Reshaping a minibinder against a bacterial four-helix bundle

A phenylalanine sits among the charged and polar side chains of this site, with an isoleucine beside it on the same helix. Both belong to the target, a four-helix bundle protein from bacteria.

Target sequence: MATIEKFEDIKSWQKARDLCKSINTLTNKSEFARDWSLKDQIKRSSGSSMDNIAEGFDRNSTKEFRQYLFISKASTSEVKSQLYRALDQEYITKDEFNKAFVLATDVSKLIGGLLNYLKDKNIRKIN

The starting minibinder, 86 residues long: MAKKKSDDDELTPAEQARLESLVDRLQAYDDDVRAGRGSRSAERRADRLRAEAQEILDDYDPDEDDPLSQRFYRLKARALRRKRAR

Here is the predicted structure of the unmutated complex.
Amino acid sequence: MATIEKFEDIKSWQKARDLCKSINTLTNKSEFARDWSLKDQIKRSSGSSMDNIAEGFDRNSTKEFRQYLFISKASTSEVKSQLYRALDQEYITKDEFNKAFVLATDVSKLIGGLLNYLKDKNIRKIN
Amino acid sequence: MAKKKSDDDELTPAEQARLESLVDRLQAYDDDVRAGRGSRSAERRADRLRAEAQEILDDYDPDEDDPLSQRFYRLKARALRRKRAR
């Protein structure tokens, strides 16, 4: 990542935003919406995926940015698990599951690439 | 200490064992919270355990797919969400 002036330019953040929009649509389906517990969990996990990228970017050190990126990646994995729970309860169709799961997978891949980039650039820790 | 990679990029056996112990204890606390058995004092203790684990991970600089790191950050992500949700 050479020159990013604002977090809105980060591809993983943009994709996490797309994931959040997808989750919001799915959780508004009547059967899904009635499961308040799972709806709350997946909305918070997907929000965490998006928000931690932005918060990490605002940190002044690459070390802290990497910490937030790891938190975002972990939250994205929770969304993937929660999508399986929604599928098993038949709150979402297989096609809906696949579309959201691809978005979550893309978020995770983009975060991983950013983490590797920050590590491979041999960026020194702040003392 | 035996290492598979450079010293800067690998956990020592002692660090690995310590990190595994910290993560297991954090998982046990997360299980307690999910069962309704959390407390302020236990959360402060968990905060100290997370800080220690974070120091180990920061020096190790794990790969994005490291399994132990993934376990830790899953627990840390859950803790942050609890603090925001109350």

All structures here are modelled, and every verdict on binding is computed from those models rather than measured. Each round makes one or more changes to the current lead, the best binder so far.

Round 1. In the binder's second helix, Q54 rests against target Q67, while D58 hydrogen-bonds to Q67 and leans on target K63. In its third helix, L80 touches target I71 and R82 has no regular partner. What follows from Q54→V, D58→S, L80→F and R82→T?

Prediction: Computed binding goes down sharply, and the binder cannot be placed reliably. Losing the polar groups near target Q67 may contribute, but the four changes cannot be separated.

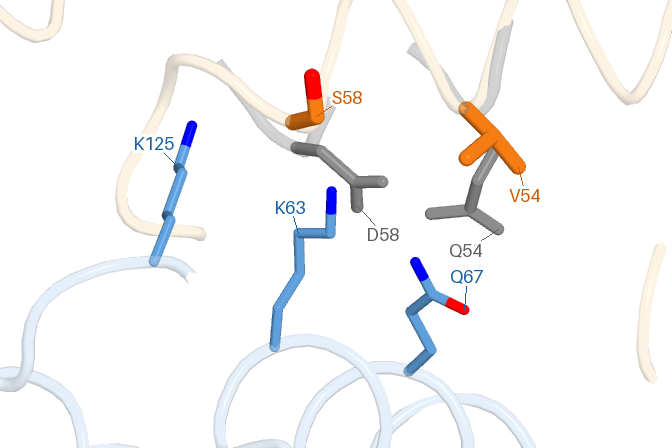
D58→S and Q54→V overlaid on the earlier pose near target K63, Q67 and K125, with old side chains gray, new ones orange and target residues blue. In every panel, a dashed line is a polar contact in that particular model; a bond that most other predictions lack is treated as absent in the text.

Round 2. Binder loop residue E64 forms a salt bridge with target K73 and lies against target G112 and L115. On the third helix, A77 grazes target I71 and S75, A85 grazes target R44, and R82 is unengaged. How do E64→I, A77→V, R82→Y and A85→Y fare?

Prediction: The set is expected to hurt badly. No dependable pose emerges, so contacts cannot show which change is responsible.

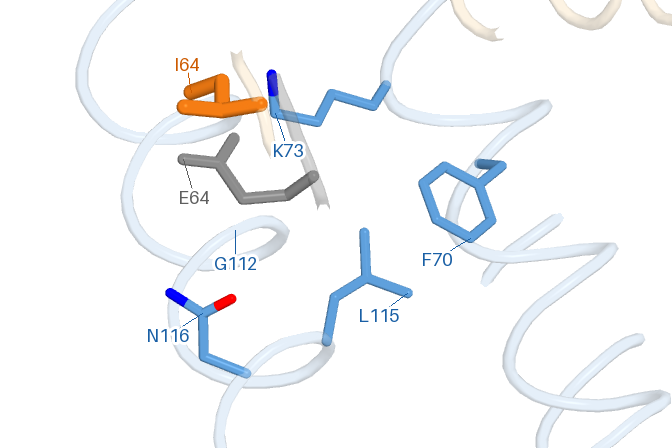
E64→I overlaid on the earlier pose, with target F70, K73, G112, L115 and N116.

Round 3. In the binder's loop, D61 pairs with the charge of target R66, touches target K119 and makes a backbone hydrogen bond there. Binder E64 still bridges to target K73. What do D61→N and E64→A do?

Prediction: Predicted binding is stronger, and both changes enter the current lead. N61 hydrogen-bonds to target R66 and keeps the K119 contacts. A64 stays against target G112 and L115 and gains a backbone hydrogen bond to N116. A small side chain may let the loop settle against the helix at that glycine, offsetting the lost salt bridges, though neither change is tested alone.

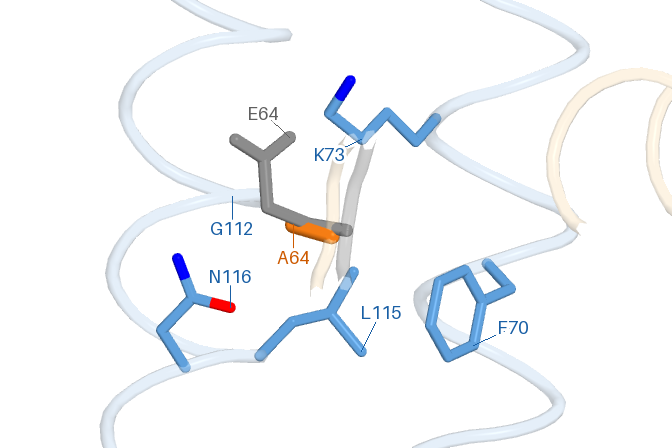
E64→A beside target F70, K73, G112, L115 and N116.

Round 4. Binder N61 engages target R66 and K119, and its neighbor P62 rests on target F70 with a backbone hydrogen bond to R66. On the third helix, Y73 covers target F70 and I71, and R84 pairs with target E55. What comes of N61→D, P62→K, Y73→M and R84→K?

Prediction: The calculation strongly disfavors this variant and finds no convincing placement. Altering both P62 and Y73 plausibly spoils the fit around target F70.

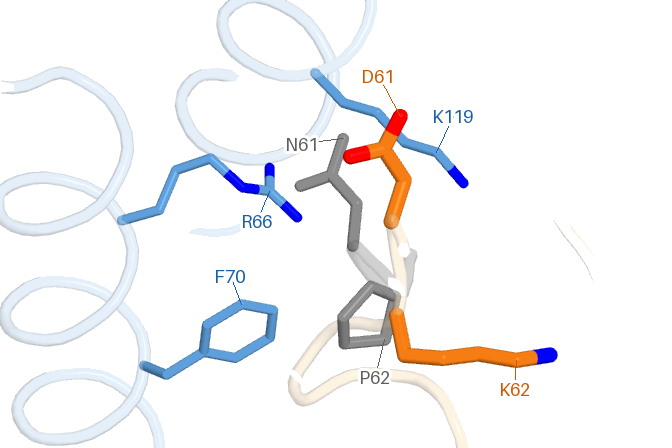
N61→D and P62→K overlaid on the earlier pose, with target R66, F70 and K119.

Round 5. Binder D63 forms a salt bridge with target K119, and A64 meets target G112, L115 and N116. Binder Y73 and K76 share target I71, with Y73 also on F70. What about D63→N, A64→L, Y73→Q and K76→E?

Prediction: The variant underperforms badly in silico, and its position is uncertain. A crowded loop or the missing aromatic ring could each be responsible.

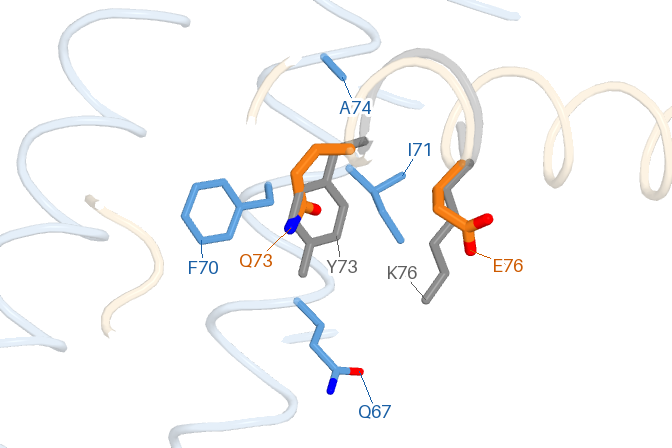
Y73→Q and K76→E overlaid on the earlier pose, with target Q67, F70, I71 and A74.

Round 6. Binder N61 hydrogen-bonds to target R66, while Q70, on the binder's third helix, only skims target K73. How does the model treat N61→Y and Q70→Y?

Prediction: Computed binding goes down. Y61 keeps its contacts with target K119 but lies against R66 without a hydrogen bond. Y70 reaches target A74 and S77, binder Y73 adds target Q67, and binder R74 gains a salt bridge to target E78. These gains leave the decline hard to explain, though a bulky ring may suit the loop poorly.

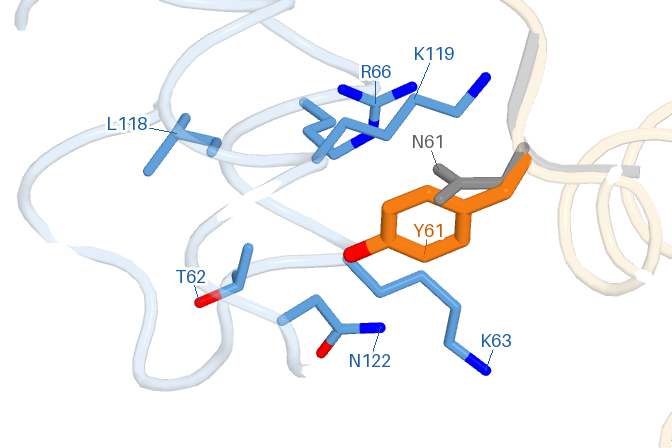
N61→Y among target T62, K63, R66, L118, K119 and N122.

Round 7. Binder Q54 touches target Q67, and A64 sits by target G112, L115 and N116. What is the effect of Q54→Y with A64→Q?

Prediction: Predicted binding is much weaker. Y54 still touches target Q67, but binder D58 loses its hydrogen bond there. Q64 retains only target G112, suggesting that a longer side chain displaces the loop. Either disturbance could matter.

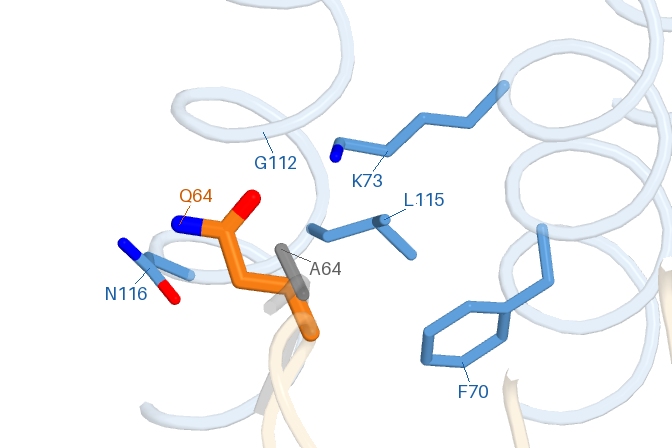
A64→Q with target F70, K73, G112, L115 and N116.

Round 8. Binder Y73 lies across target F70 and I71. What does Y73→H do alone?

Prediction: This one change is expected to hurt greatly, leaving no trustworthy pose. Histidine is aromatic but smaller and more polar than tyrosine, so it probably covers this hydrophobic patch less well.

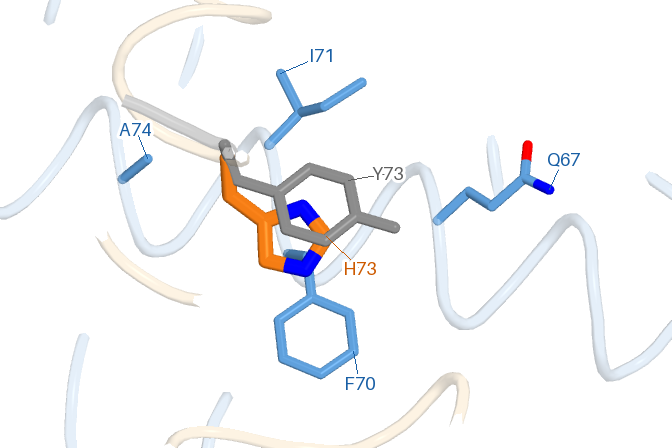
Y73→H overlaid on the earlier pose, with target Q67, F70, I71 and A74.

Round 9. In the binder's loop, N61 meets target R66 and K119, P62 meets R66 and F70, and A64 meets G112, L115 and N116. Third-helix R81 leans on target R44, hydrogen-bonds to S75 and pairs with E78. How do N61→Q, P62→Y, A64→Q and R81→K compare?

Prediction: Computed binding falls steeply. K81 preserves the arginine's contacts, and Q64 hydrogen-bonds to target N116 and the G112 backbone. However, Q61 and Y62 let go of target R66, Y62 hardly reaches F70, and binder Y73 slips off target I71. The remodelled loop may shift the binder away from the hydrophobic patch.

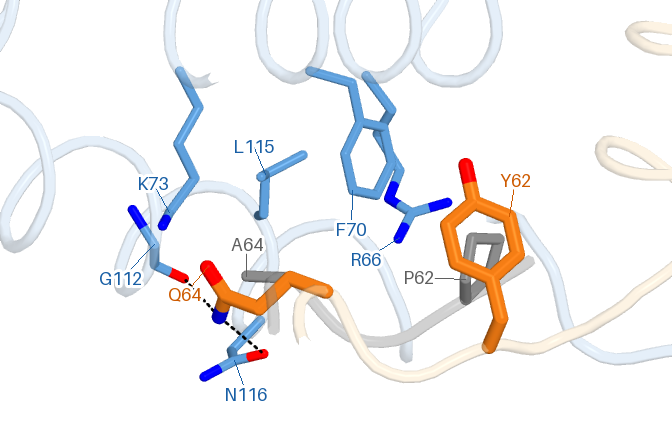
A64→Q and P62→Y with target R66, F70, K73, G112, L115 and N116.

Round 10. Binder L80 makes a nonpolar contact with target I71. What happens with L80→Q?

Prediction: The variant outperforms the current lead in silico and replaces it. Q80 trades the contact with target I71 for a hydrogen bond to target N52. This position seems to lie where the hydrophobic patch meets polar surface, giving an amide a useful partner.

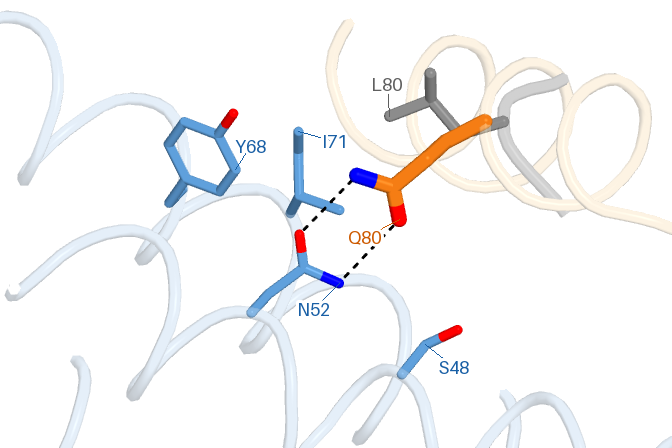
L80→Q near target S48, N52, Y68 and I71.

Round 11. Binder Y73 still rests on target F70 and I71. How does Y73→L fare?

Prediction: Predicted binding is far weaker, with no settled arrangement of the complex. Hydrophobicity alone appears insufficient, perhaps because leucine lacks tyrosine's reach and flat face.

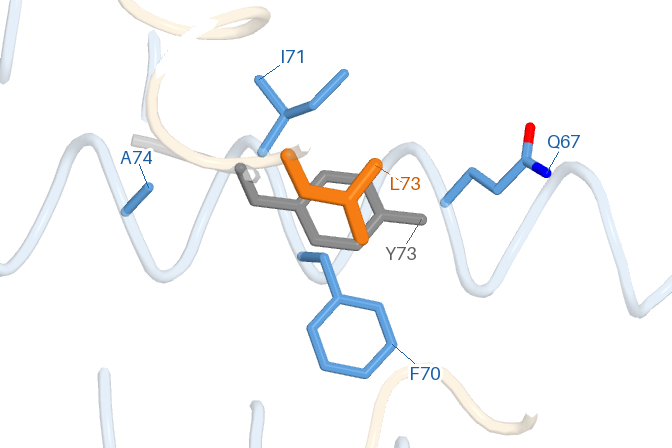
Y73→L near target Q67, F70, I71 and A74.

Round 12. Given the same contacts with target F70 and I71, what does the binder change Y73→E bring?

Prediction: Glutamate is heavily disfavored by the calculation, and the pose is again unresolved. Holding a charge against nonpolar side chains is probably costly, on top of losing the ring.

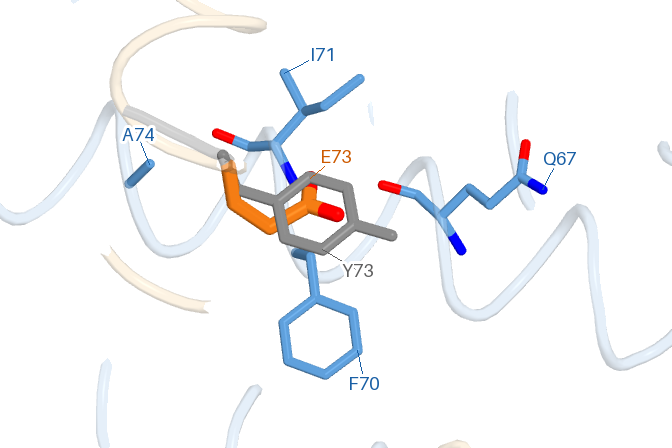
Y73→E overlaid on the earlier pose, with target Q67, F70, I71 and A74.

Round 13. Binder P62 touches target F70 and makes a backbone hydrogen bond to target R66. What does P62→Y do by itself?

Prediction: Computed binding is essentially unchanged, so the current lead keeps proline. Y62 makes the same contacts, although binder N61 loses its hydrogen bond to target R66. Either ring can apparently rest on F70, and this change alone does not account for round 9.

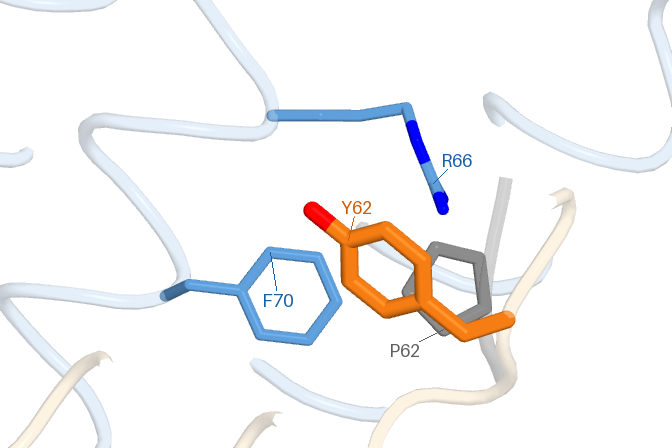
P62→Y with target R66 and F70.

Round 14. Along the binder's third helix, S69 brushes target F70, R74 brushes target A74 and E78, K76 lies on target I71, and R81 engages target R44, S75 and E78. What follows from S69→T, R74→A, K76→M and R81→K?

Prediction: The combination is expected to help, and all four changes join the current lead. T69 now presses on target F70, and binder Y73 adds contact with target Q67. K81 keeps the arginine's partners, while binder A74 and M76 make only glancing contact. Threonine's extra methyl may improve the fit around F70, but no single change can take the credit.

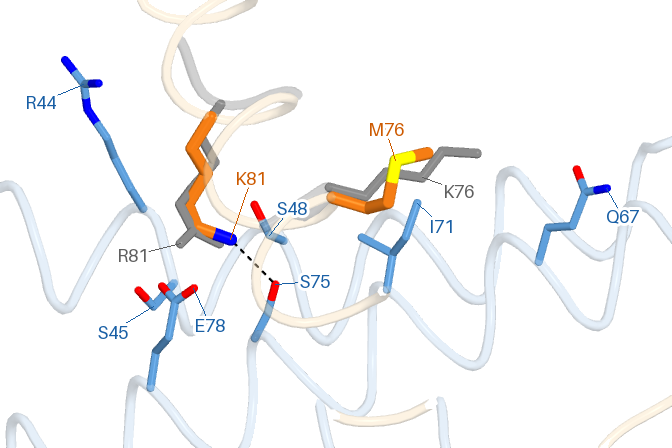
R81→K and K76→M with target R44, S45, S48, Q67, I71, S75 and E78.

Round 15. In the current lead, loop residue D9 forms a salt bridge with target K119, and N61 meets target R66 and K119. Binder A77 skims target I71, A74, S75 and E78, while K81 holds target R44, S75 and E78. What about D9→W, N61→K, A77→L and K81→S?

Prediction: Computed binding drops a long way. L77 fits against target A74, S75 and E78, but S81 disengages, and W9 and K61 scarcely reach the target. Binder P62 also loses target F70, Y73 loses Q67, and Q80 loses N52. Missing salt bridges and a new positive charge near target R66 and K119 are plausible causes.

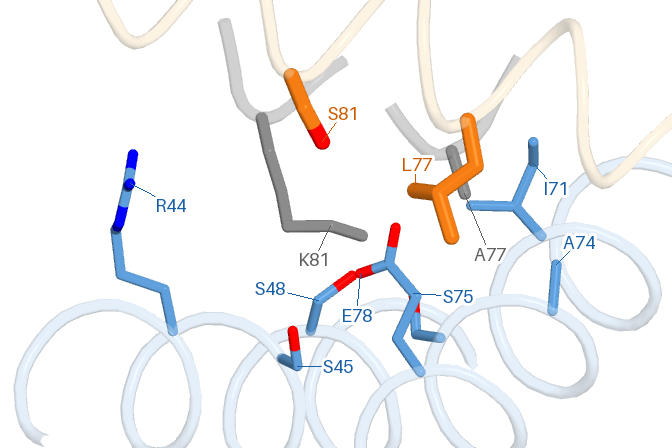
A77→L and K81→S with target R44, S45, S48, I71, A74, S75 and E78.

Round 16. Binder N61 hydrogen-bonds to target R66 and touches K119, while binder A74 lies at the fringe of target A74 and E78. What do N61→I and A74→R yield?

Prediction: The pair underperforms in silico. The restored arginine makes little contact. I61 keeps target K119 but cannot hydrogen-bond to R66 through its side chain, and binder A64 loses its backbone bond to target N116. This suggests a less well seated loop.

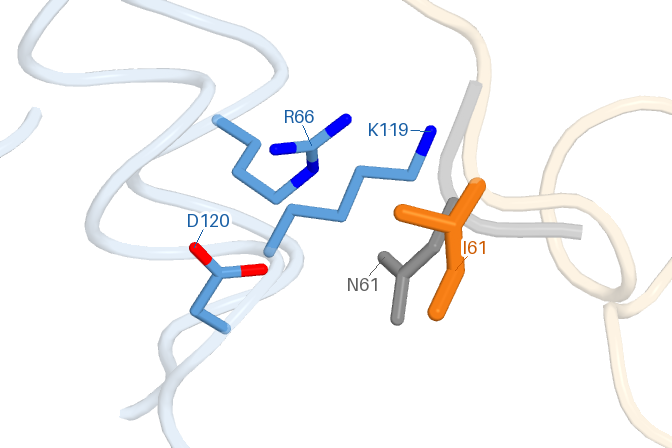
N61→I beside target R66, K119 and D120.

Round 17. Binder D9 and D63 each form a salt bridge with target K119. How do D9→E and D63→F affect the design?

Prediction: Predicted binding holds about level, and the current lead stands. E9 has no lasting partner, F63 lies against target K119, and binder N61 gains a hydrogen bond to that lysine's backbone. The new contacts may make up for the lost charge pairing.

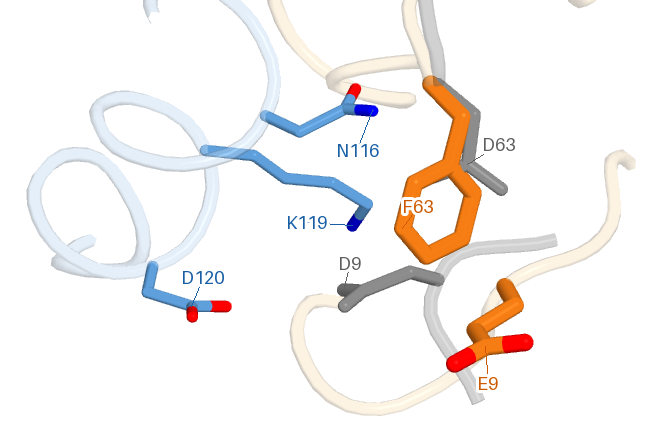
D63→F and D9→E near target N116, K119 and D120.

Round 18. Binder D9 pairs with target K119, and Q80 hydrogen-bonds to target N52. What results from D9→E with Q80→H?

Prediction: The calculation disfavors this variant. E9 again disengages and N61 again bonds to the backbone of target K119, while H80 only grazes target N52. Since D9→E is tolerated alongside D63→F, the lost bond to N52 is the likelier cause, though it is not isolated.

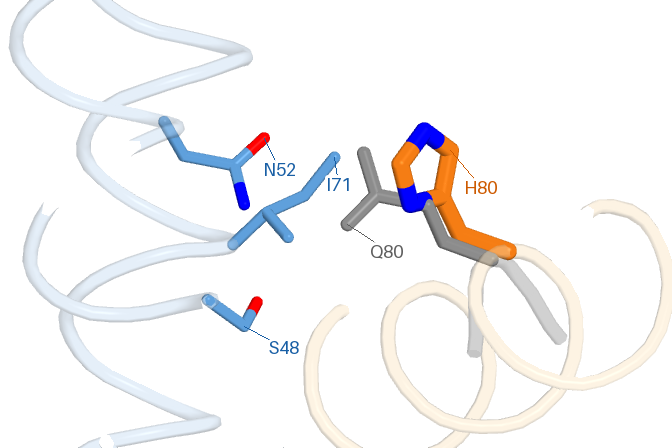
Q80→H near target S48, N52 and I71.

The best design overall comes from round 14, and its predicted binding is far stronger than that of the start, with a confidently modelled interface. It carries D61→N, E64→A, S69→T, R74→A, K76→M, L80→Q and R81→K.

Final sequence: MAKKKSDDDELTPAEQARLESLVDRLQAYDDDVRAGRGSRSAERRADRLRAEAQEILDDYNPDADDPLTQRFYALMARAQKRKRAR

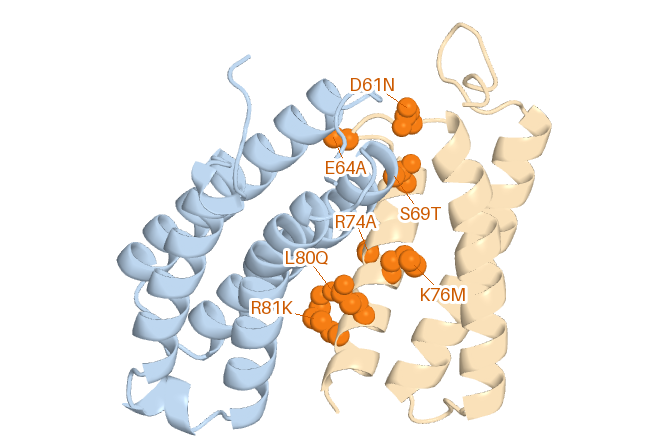
The whole final complex, with the target pale blue, the binder pale orange and side chains that differ from the start as orange spheres.

The predictions most clearly favor tyrosine at binder position 73, covering target F70 and I71. Histidine, leucine and glutamate there are each expected to hurt greatly. Around the same phenylalanine, the favored design has threonine at 69 and proline at 62, where tyrosine is also tolerated.

In the binder's loop, the calculations favor asparagine at 61, beside target R66 and K119, and alanine at 64, against target G112 and L115, although both preferences rest on combined changes. On the third helix, they favor glutamine at 80 for target N52 and a long, positive side chain at 81 for target S75 and E78. The best design also keeps binder Q54 and D58 at target Q67 and binder R84 at target E55, none tested alone, whereas the salt bridges to target K119 appear replaceable. The predictions argue against bulk at binder positions 61 and 64, against removing the charge at 81 and, above all, against giving up Y73.